Substitutions in a nanobody against a DUF3077 domain-containing protein

The target, from Gammaproteobacteria: MALFAVQGDVPFEQAFSELSVMLGCIRHLTTEAEMENDRQAGSAARILSGLAKALIDDMELGLRKALVSHK

The starting nanobody: QVQLQESGGGLEQPGGSLRLSCATSGVILSRNLVGWYRQAPGKQRELVATFVGASIKIYADFVEGRFTISRDNAKNTVYLQMNGLRPEDTAVYYCHAGIIDTPYDSYADYWGQGTQVTVSS

Predicted structure:
């Protein structure tokens, strides 16, 4: 994955930025689901939260590899 | 200033196709919610498909693989390719931008004027 192809902090900064956007979108979609009774927005938020979990797990794995590889 | 302008709606037969376009300005497509909602007469507006940030696409379950969201970042344009149209897809389709990085812990929603899609029964 491109996130783990470059040594240093740049891939993790990009991953953090993507995670931040995903969490903001989740907050927006869950608010819409509650306030507008939009079932599709609620389903979208659920799916997106699973993707965010997968991303942070990948970030954790990449951090462990980077620490081993560089030190 | 965020501006959203839809085009591409029209009248189609069941099973037909339409491609909606949304010209955007003032929105960073890769950092926000940008996509499509629809509203049929007498119904609440509902999510159809949206980009989430850089590359994630999310579709409503009723899409069932018939619609595809895409974008051209160089042109600041988001598209909705609609195939296999059904009479129940008849609605006004709105381009939507949900700006998620706002002060005061509130969300800014921007909506286009809408484009009518009508699928004959």
């Amino acid at each position: 994955m491109a996130l783990f192809a470059v040594q240093g902090d740049v891939p993790f900064e990009q991953a953090f930025s993507e995670l931040s956007v995903m969490l903001g979108c989740i907050r927006h979609l869950t608010t819409e689901a509650e306030m507008e009774n939009d079932r599709q927005a609620g389903s979208a938020a659920r799916i997106l939260s699973g993707l965010a979990k997968a991303l942070i797990d990948d970030m954790e794995l990449g951090l462990r590899k980077a620490l081993v590889s560089h030190k | 200033q965020v501006q959203l302008q839809e085009s591409g709606g029209g009248l189609e037969q069941p099973g037909g196709s339409l491609r909606l376009s949304c010209a955007t300005s003032g929105v960073i497509l890769s950092r926000n919610l940008v996509g499509w909602y629809r509203q049929a007469p007498g119904k609440q507006r509902e999510l159809v498909a949206t980009f989430v940030g850089a590359s994630i696409k999310i579709y409503a379950d009723f899409v069932e693989g018939r619609f595809t969201i895409s974008r051209d970042n160089a042109k600041n344009t988001v598209y909705l390719q609609m195939n296999g149209l059904r009479p129940e897809d008849t609605a006004v389709y709105y381009c939507h931008a949900g700006i998620i990085d706002t002060p005061y812990d509130s969300y800014a929603d921007y909506w286009g004027q809408g484009t009518q899609v009508t699928v004959s029964s």

Residues are numbered sequentially along each chain, without an antibody numbering scheme. The site is mostly helical. The target's Val21, Met22, Cys25, Leu29, Ala44, Leu48 and Leu51 offer a nonpolar surface to the nanobody's CDR1 and CDR2, while CDR3 reaches from Val21 to Arg27 and His28. Framework residues meet the target's Glu32, Glu36, Asp38 and Gln40.

Every structure and binding outcome here is a computer prediction, not a measurement. Each round makes substitutions in the best nanobody so far, the incumbent, and is compared with it.

1. What does D105T do in CDR3, where Asp105 forms a salt bridge with the target's Arg27? The substitution is predicted to impair binding, and Asp105 stays. The variant cannot be placed reliably on the target. Threonine is neutral and cannot make a salt bridge, so the lost charge pairing is a likely cause.

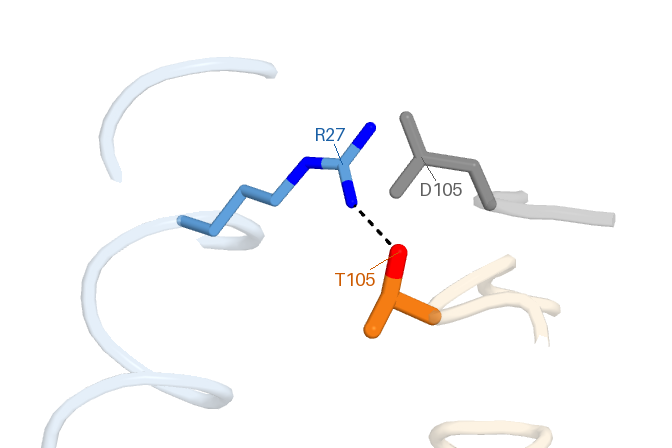
D105T beside Arg27, with the old side chain gray, the new one orange and target residues blue. Throughout, dashed lines are the polar contacts of just the one model drawn; the description keeps to bonds found in a majority of the models.

2. How do G53D and I58V fare together in CDR2, where Gly53 grazes the target's Val21 and Ile58 rests on its Ala44 and Leu48? The pair is predicted to bind more weakly and is dropped. No dependable pose emerges. Aspartate brings charge to a nonpolar surface and valine removes a carbon from a packing contact; either could be responsible.

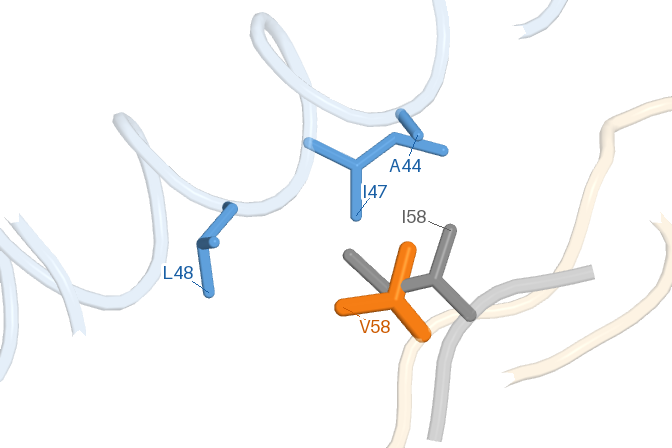
I58V with the target's Ala44, Ile47 and Leu48.

3. What about P103R with D109S, when Pro103 has no lasting target contact and Asp109 hydrogen-bonds to the target's His28? These CDR3 substitutions are predicted to be deleterious, so the incumbent stands. The variant's position is uncertain. Losing proline may loosen the loop, and the pair makes it more positive near the target's Arg27, but their effects cannot be separated.

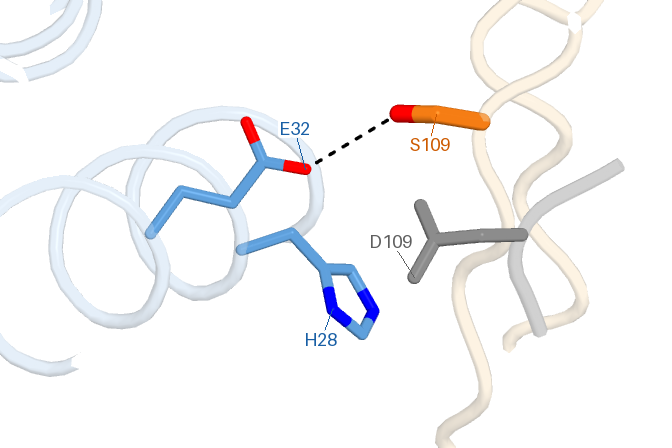
D109S with the target's His28 and Glu32.

4. How does G53V alone fare, replacing the glycine that brushes the target's Val21 with a nonpolar side chain? It is predicted to impair binding, and glycine remains. There is no trustworthy pose to inspect. Valine suits a nonpolar neighbor, so the trouble may be limited room, or a backbone shape that glycine adopts more easily.

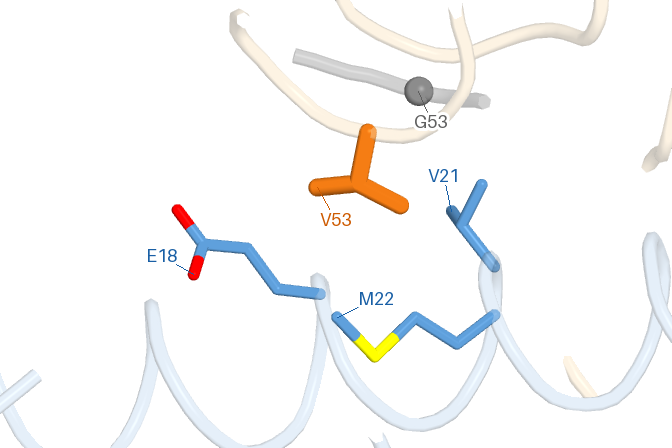
G53V with the target's Glu18, Val21 and Met22.

5. Next door, Val52 lies against the target's Cys25 and Leu48, so what does V52R do? This variant is predicted to bind more weakly and is set aside. It finds no convincing position on the target. A long, charged side chain probably fits poorly into a snug nonpolar spot, where it would have to give up its surrounding water.

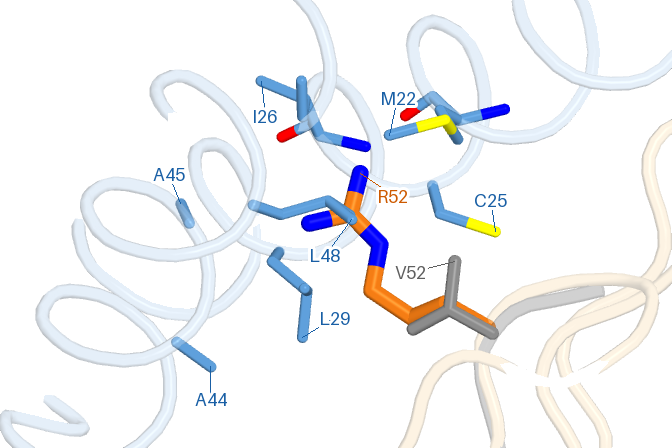
V52R laid onto the earlier design's pose, among target residues including Met22, Cys25, Leu29 and Leu48.

6. What happens with G53D by itself, at the glycine that just reaches the target's Val21? The substitution is predicted to be deleterious and is discarded. The pose is again unreliable. G53D is thus sufficient for a setback like that of round 2, which leaves I58V unjudged. With both aspartate and valine faring poorly, the loss of glycine may matter more than charge.

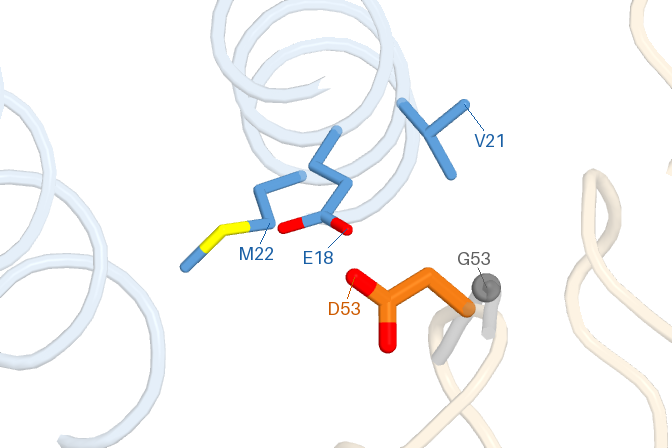
G53D laid onto the earlier design's pose, near the target's Glu18, Val21 and Met22.

7. Where do I100Y and D109N lead, given that Ile100 covers the target's Val21, Gly24 and Cys25, and Asp109 hydrogen-bonds to its His28? The pair is predicted to be neutral, and the incumbent stays. Tyr100 lies on Gly24 and Arg27, hydrogen-bonding to the latter, while Asn109 bonds to His28 and Glu32. However, position 100 leaves Val21 and Cys25, and the nanobody's Tyr37 and Ile56 lose Glu32 and Leu51, respectively. Gains and losses plausibly cancel.

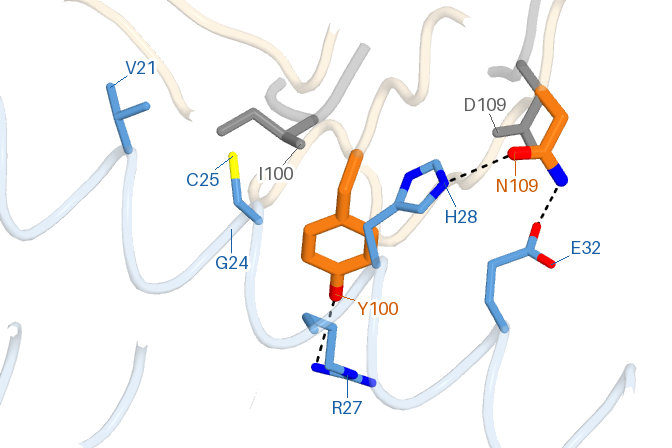
I100Y and D109N with the target's Val21, Gly24, Cys25, Arg27, His28 and Glu32.

8. Leu33 in CDR1 nestles against the target's Cys25, His28 and Leu29, and Val52 against Cys25 and Leu48; what follows from L33E with V52Y? Together they are predicted to impair binding, and neither is kept. No credible complex results. One adds charge and the other bulk to the same largely nonpolar patch, and either might disrupt it.

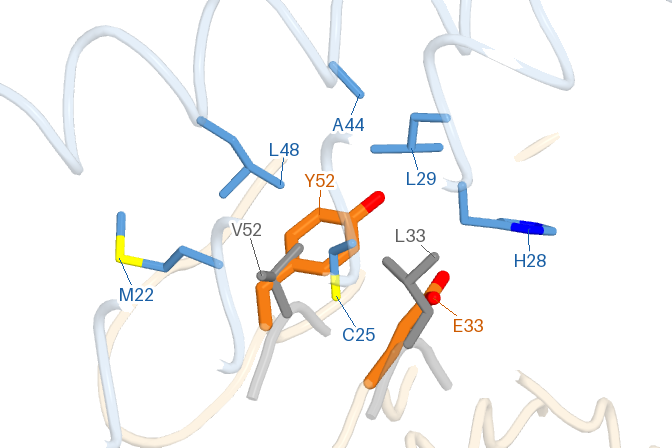
V52Y and L33E with target residues including Cys25, His28, Leu29 and Leu48.

9. What does H96F do at the base of CDR3, where His96 only skims the target's His28? Predicted binding is essentially unchanged, so histidine stays. Phe96 does press against His28, but the nanobody's Tyr37 loses its contacts with the target's Glu32, and Asp109 now sits near that like charge. These costs may offset the added packing.

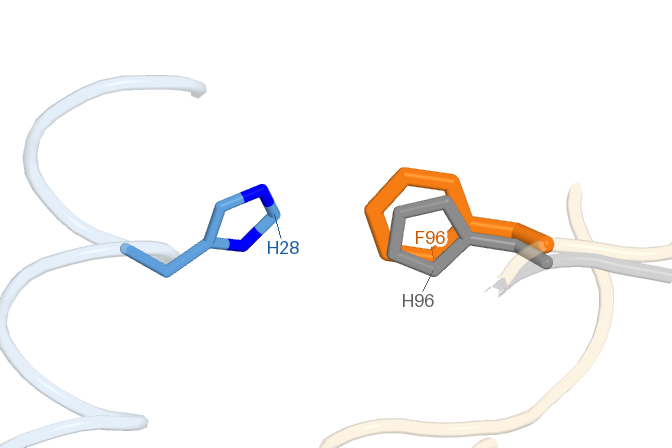
H96F beside the target's His28.

10. How about G53S with D109E, altering the glycine beside the target's Val21 and the aspartate bonded to its His28? The variant is predicted to bind more weakly and is not retained. Its placement is doubtful. Even serine may be too much at position 53, though the longer acid at 109 could equally be at fault.

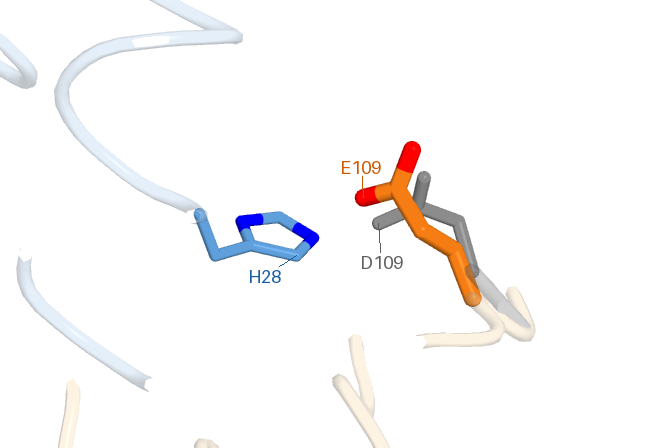
D109E laid onto the earlier design's pose, beside the target's His28.

11. What comes of S106P, at a CDR3 serine with no consistent target contact? It is predicted to improve binding, and the variant becomes the incumbent. Pro106 makes no consistent contact in this round either, so contacts do not explain the gain. Proline restricts the backbone and may hold the loop in a shape suited to the target.

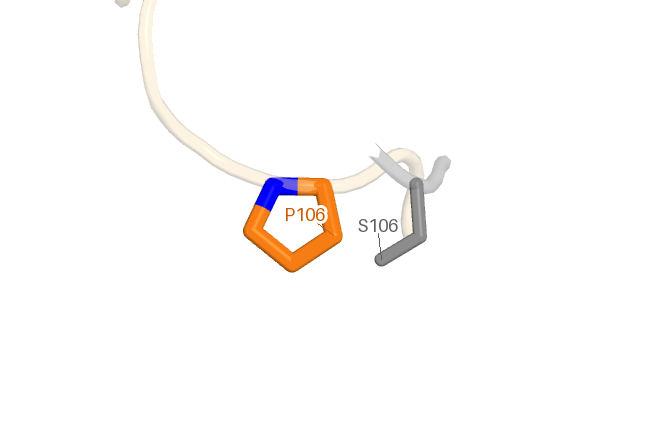
S106P, with no target residue close enough to be drawn.

12. With Pro106 in place, how does G53I fare at the glycine that lightly touches the target's Val21? The substitution is predicted to be deleterious, and Gly53 is kept. Ile53 does pack against Val21, yet the extra contact brings no net benefit. This fits the idea that a side chain here strains or displaces CDR2.

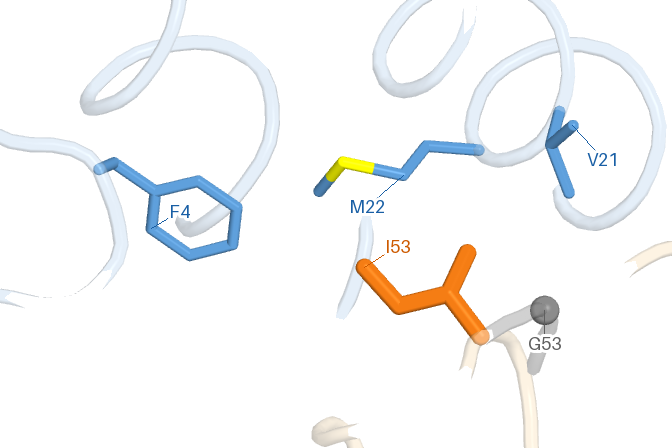
G53I with the target's Phe4, Val21 and Met22.

13. In the incumbent, Ile100 contacts the target's Val21, Gly24, Cys25 and His28, while Tyr107 leans on and hydrogen-bonds to its Arg27; what do I100V and Y107L do? The pair is predicted to bind more tightly, and both are carried forward. Val100 keeps the same partners, Leu107 lies against Arg27 and His28, and the backbone of the nanobody's Ile99 gains a hydrogen bond to His28. Smaller side chains may let CDR3 settle closer, though neither substitution can be credited alone.

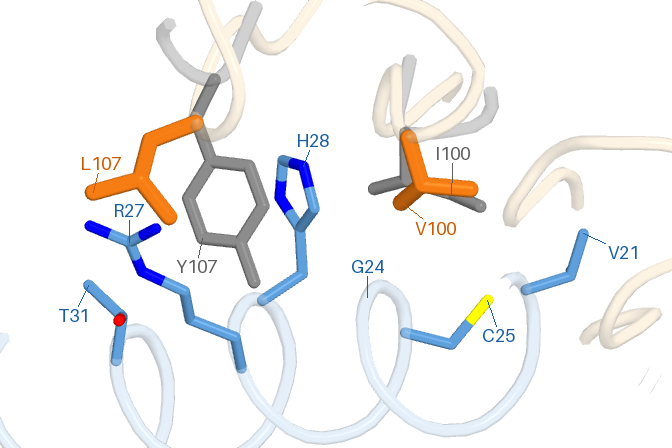
I100V and Y107L with target residues including Val21, Cys25, Arg27 and His28.

14. What if those positions take V100L and L107E, replacing the valine on the target's Val21, Gly24, Cys25 and His28 and the leucine on its Arg27 and His28? The combination is predicted to impair binding severely, and the incumbent holds. No reliable pose is found. Glutamate could in principle pair with Arg27, but it sacrifices nonpolar surface, and leucine branches differently from valine. Either might unseat the loop.

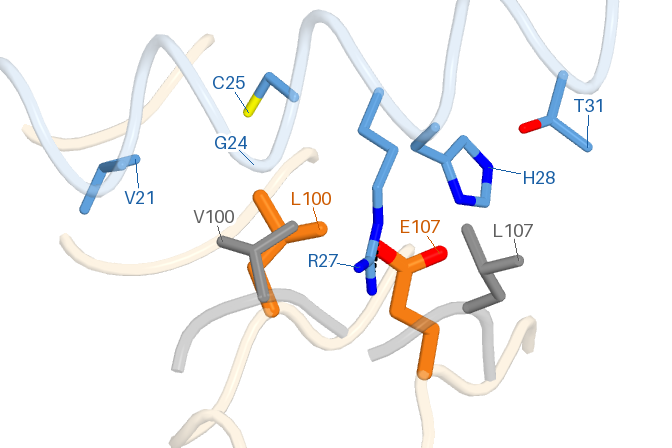
V100L and L107E with target residues including Val21, Gly24, Arg27 and His28.

15. Val52 now touches the target's Met22, Cys25 and Leu48, and Asp109 bonds to its His28 while lying near its Glu32; what is the effect of V52A with D109S? They are predicted to be beneficial, and both join the incumbent. Ala52 still meets Cys25 and Leu48, Ser109 has no persistent contact, and Val100 loses His28. Relief of repulsion from Glu32 or an easier fit at position 52 could explain the gain. D109S also appeared in round 3, so its company or background evidently matters.

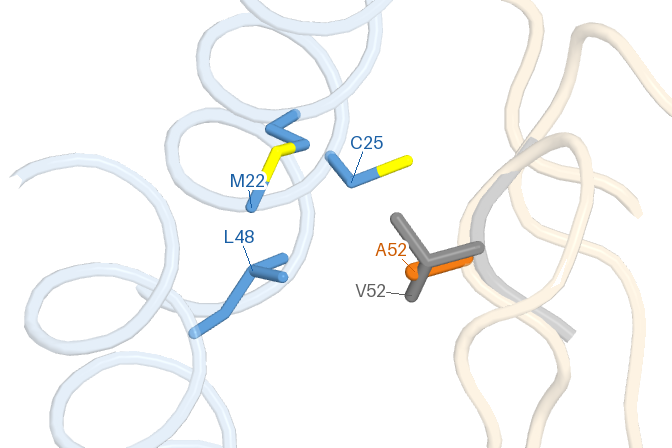
V52A with the target's Met22, Cys25 and Leu48.

16. What results from I99W and L107N, when Ile99 bonds through its backbone to the target's His28 and Leu107 rests on Arg27 and His28? The variant is predicted to bind more weakly and is dropped. Trp99 merely brushes His28, and Asn107 only skims Arg27, His28 and Thr31. The nanobody's Val100 also loses Val21. New contacts, including Pro106 on Arg27 and Ser109 bonded to His28, apparently fail to compensate for the looser fit.

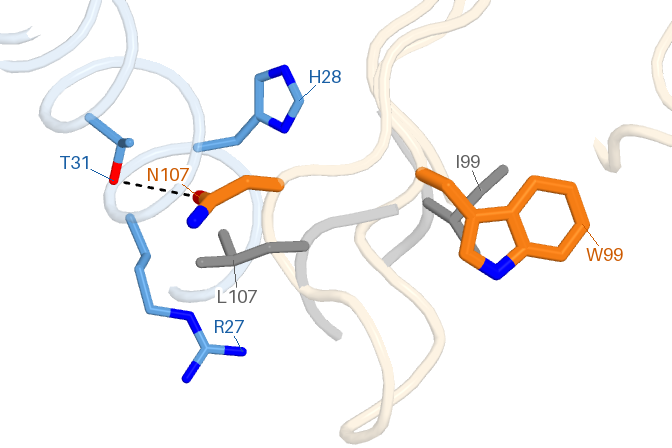
L107N and I99W with the target's Arg27, His28 and Thr31.

17. How do R31P and I56V fare, with Arg31 now grazing the target's Ser17 and Val21, and Ile56 spanning its Met22, Leu48 and Leu51? They are predicted to be deleterious, leaving the incumbent in place. Pro31 only brushes Val21, Val56 retains just Leu51, and Val100 loses Val21, although the backbone of the nanobody's Ala108 gains a bond to His28. Thinner nonpolar packing is a plausible cause, but proline may also distort CDR1.

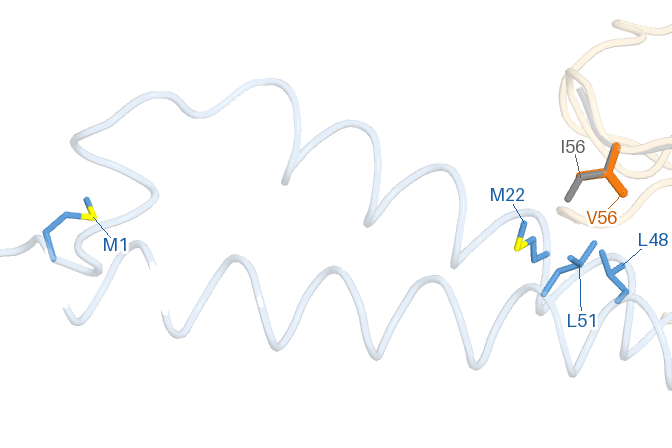
I56V with the target's Met1, Met22, Leu48 and Leu51.

18. What do G53E and L107M do, with Gly53 just touching the target's Val21 and Cys25, and Leu107 lying on its Arg27 and His28? The pair is predicted to impair binding and is not adopted. Glu53 packs against Val21 and Met22 but approaches the like-charged Glu18, and Met107 shifts to Thr31. The nanobody's Ala108 and Ser109 gain bonds to His28, while Ile99 loses its own, Val100 loses Val21, and Arg45 loses a salt bridge with Glu32. Repulsion and rearrangement may both contribute.

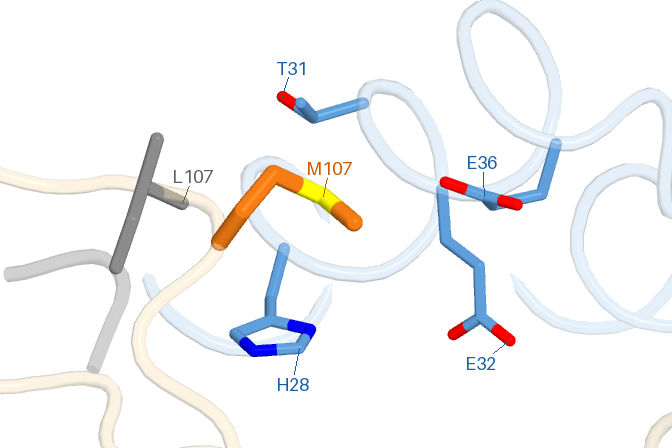
L107M with the old binder laid onto the new pose, near the target's His28, Thr31, Glu32 and Glu36.

The best design is the incumbent from round 15, carrying V52A, I100V, S106P, Y107L and D109S. It is predicted to bind far more tightly than the starting nanobody, with a confidently modelled interface.

Its sequence: QVQLQESGGGLEQPGGSLRLSCATSGVILSRNLVGWYRQAPGKQRELVATFAGASIKIYADFVEGRFTISRDNAKNTVYLQMNGLRPEDTAVYYCHAGIVDTPYDPLASYWGQGTQVTVSS

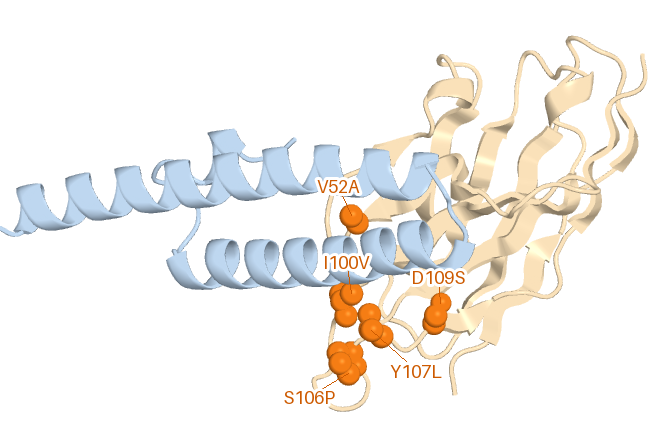
The final complex, with the target pale blue, the nanobody pale orange and side chains that differ from the start as orange spheres.

What does this target want from a binder? The predictions favor compact nonpolar side chains against its helices. The nanobody's Leu33 covers the target's Cys25, His28 and Leu29; Ala52, Ile56 and Ile58 share Leu48 and its neighbors; and Val100 covers Val21, Gly24 and Cys25. In CDR3, they favor an acid at 105, proline at 106, leucine at 107 against Arg27 and His28, and a small neutral residue at 109, though only the first two preferences rest on single substitutions. In the final model, the backbones of Ile99 and Pro106 both hydrogen-bond to the target's His28.

The framework supplies much of the polar contact, though no round tests it. Arg45 pairs with the target's Glu32 and Glu36, Asp61 pairs with Arg39 and bonds to Gln40, and the backbone of Leu47 bonds to Asp38.

The predictions argue against replacing Gly53, since every variant that does so fares worse, and against bulk or charge at 52. More tentatively, because these substitutions come in pairs, they disfavor charge at 33, a shorter side chain at 56 and small polar or acidic residues at 107.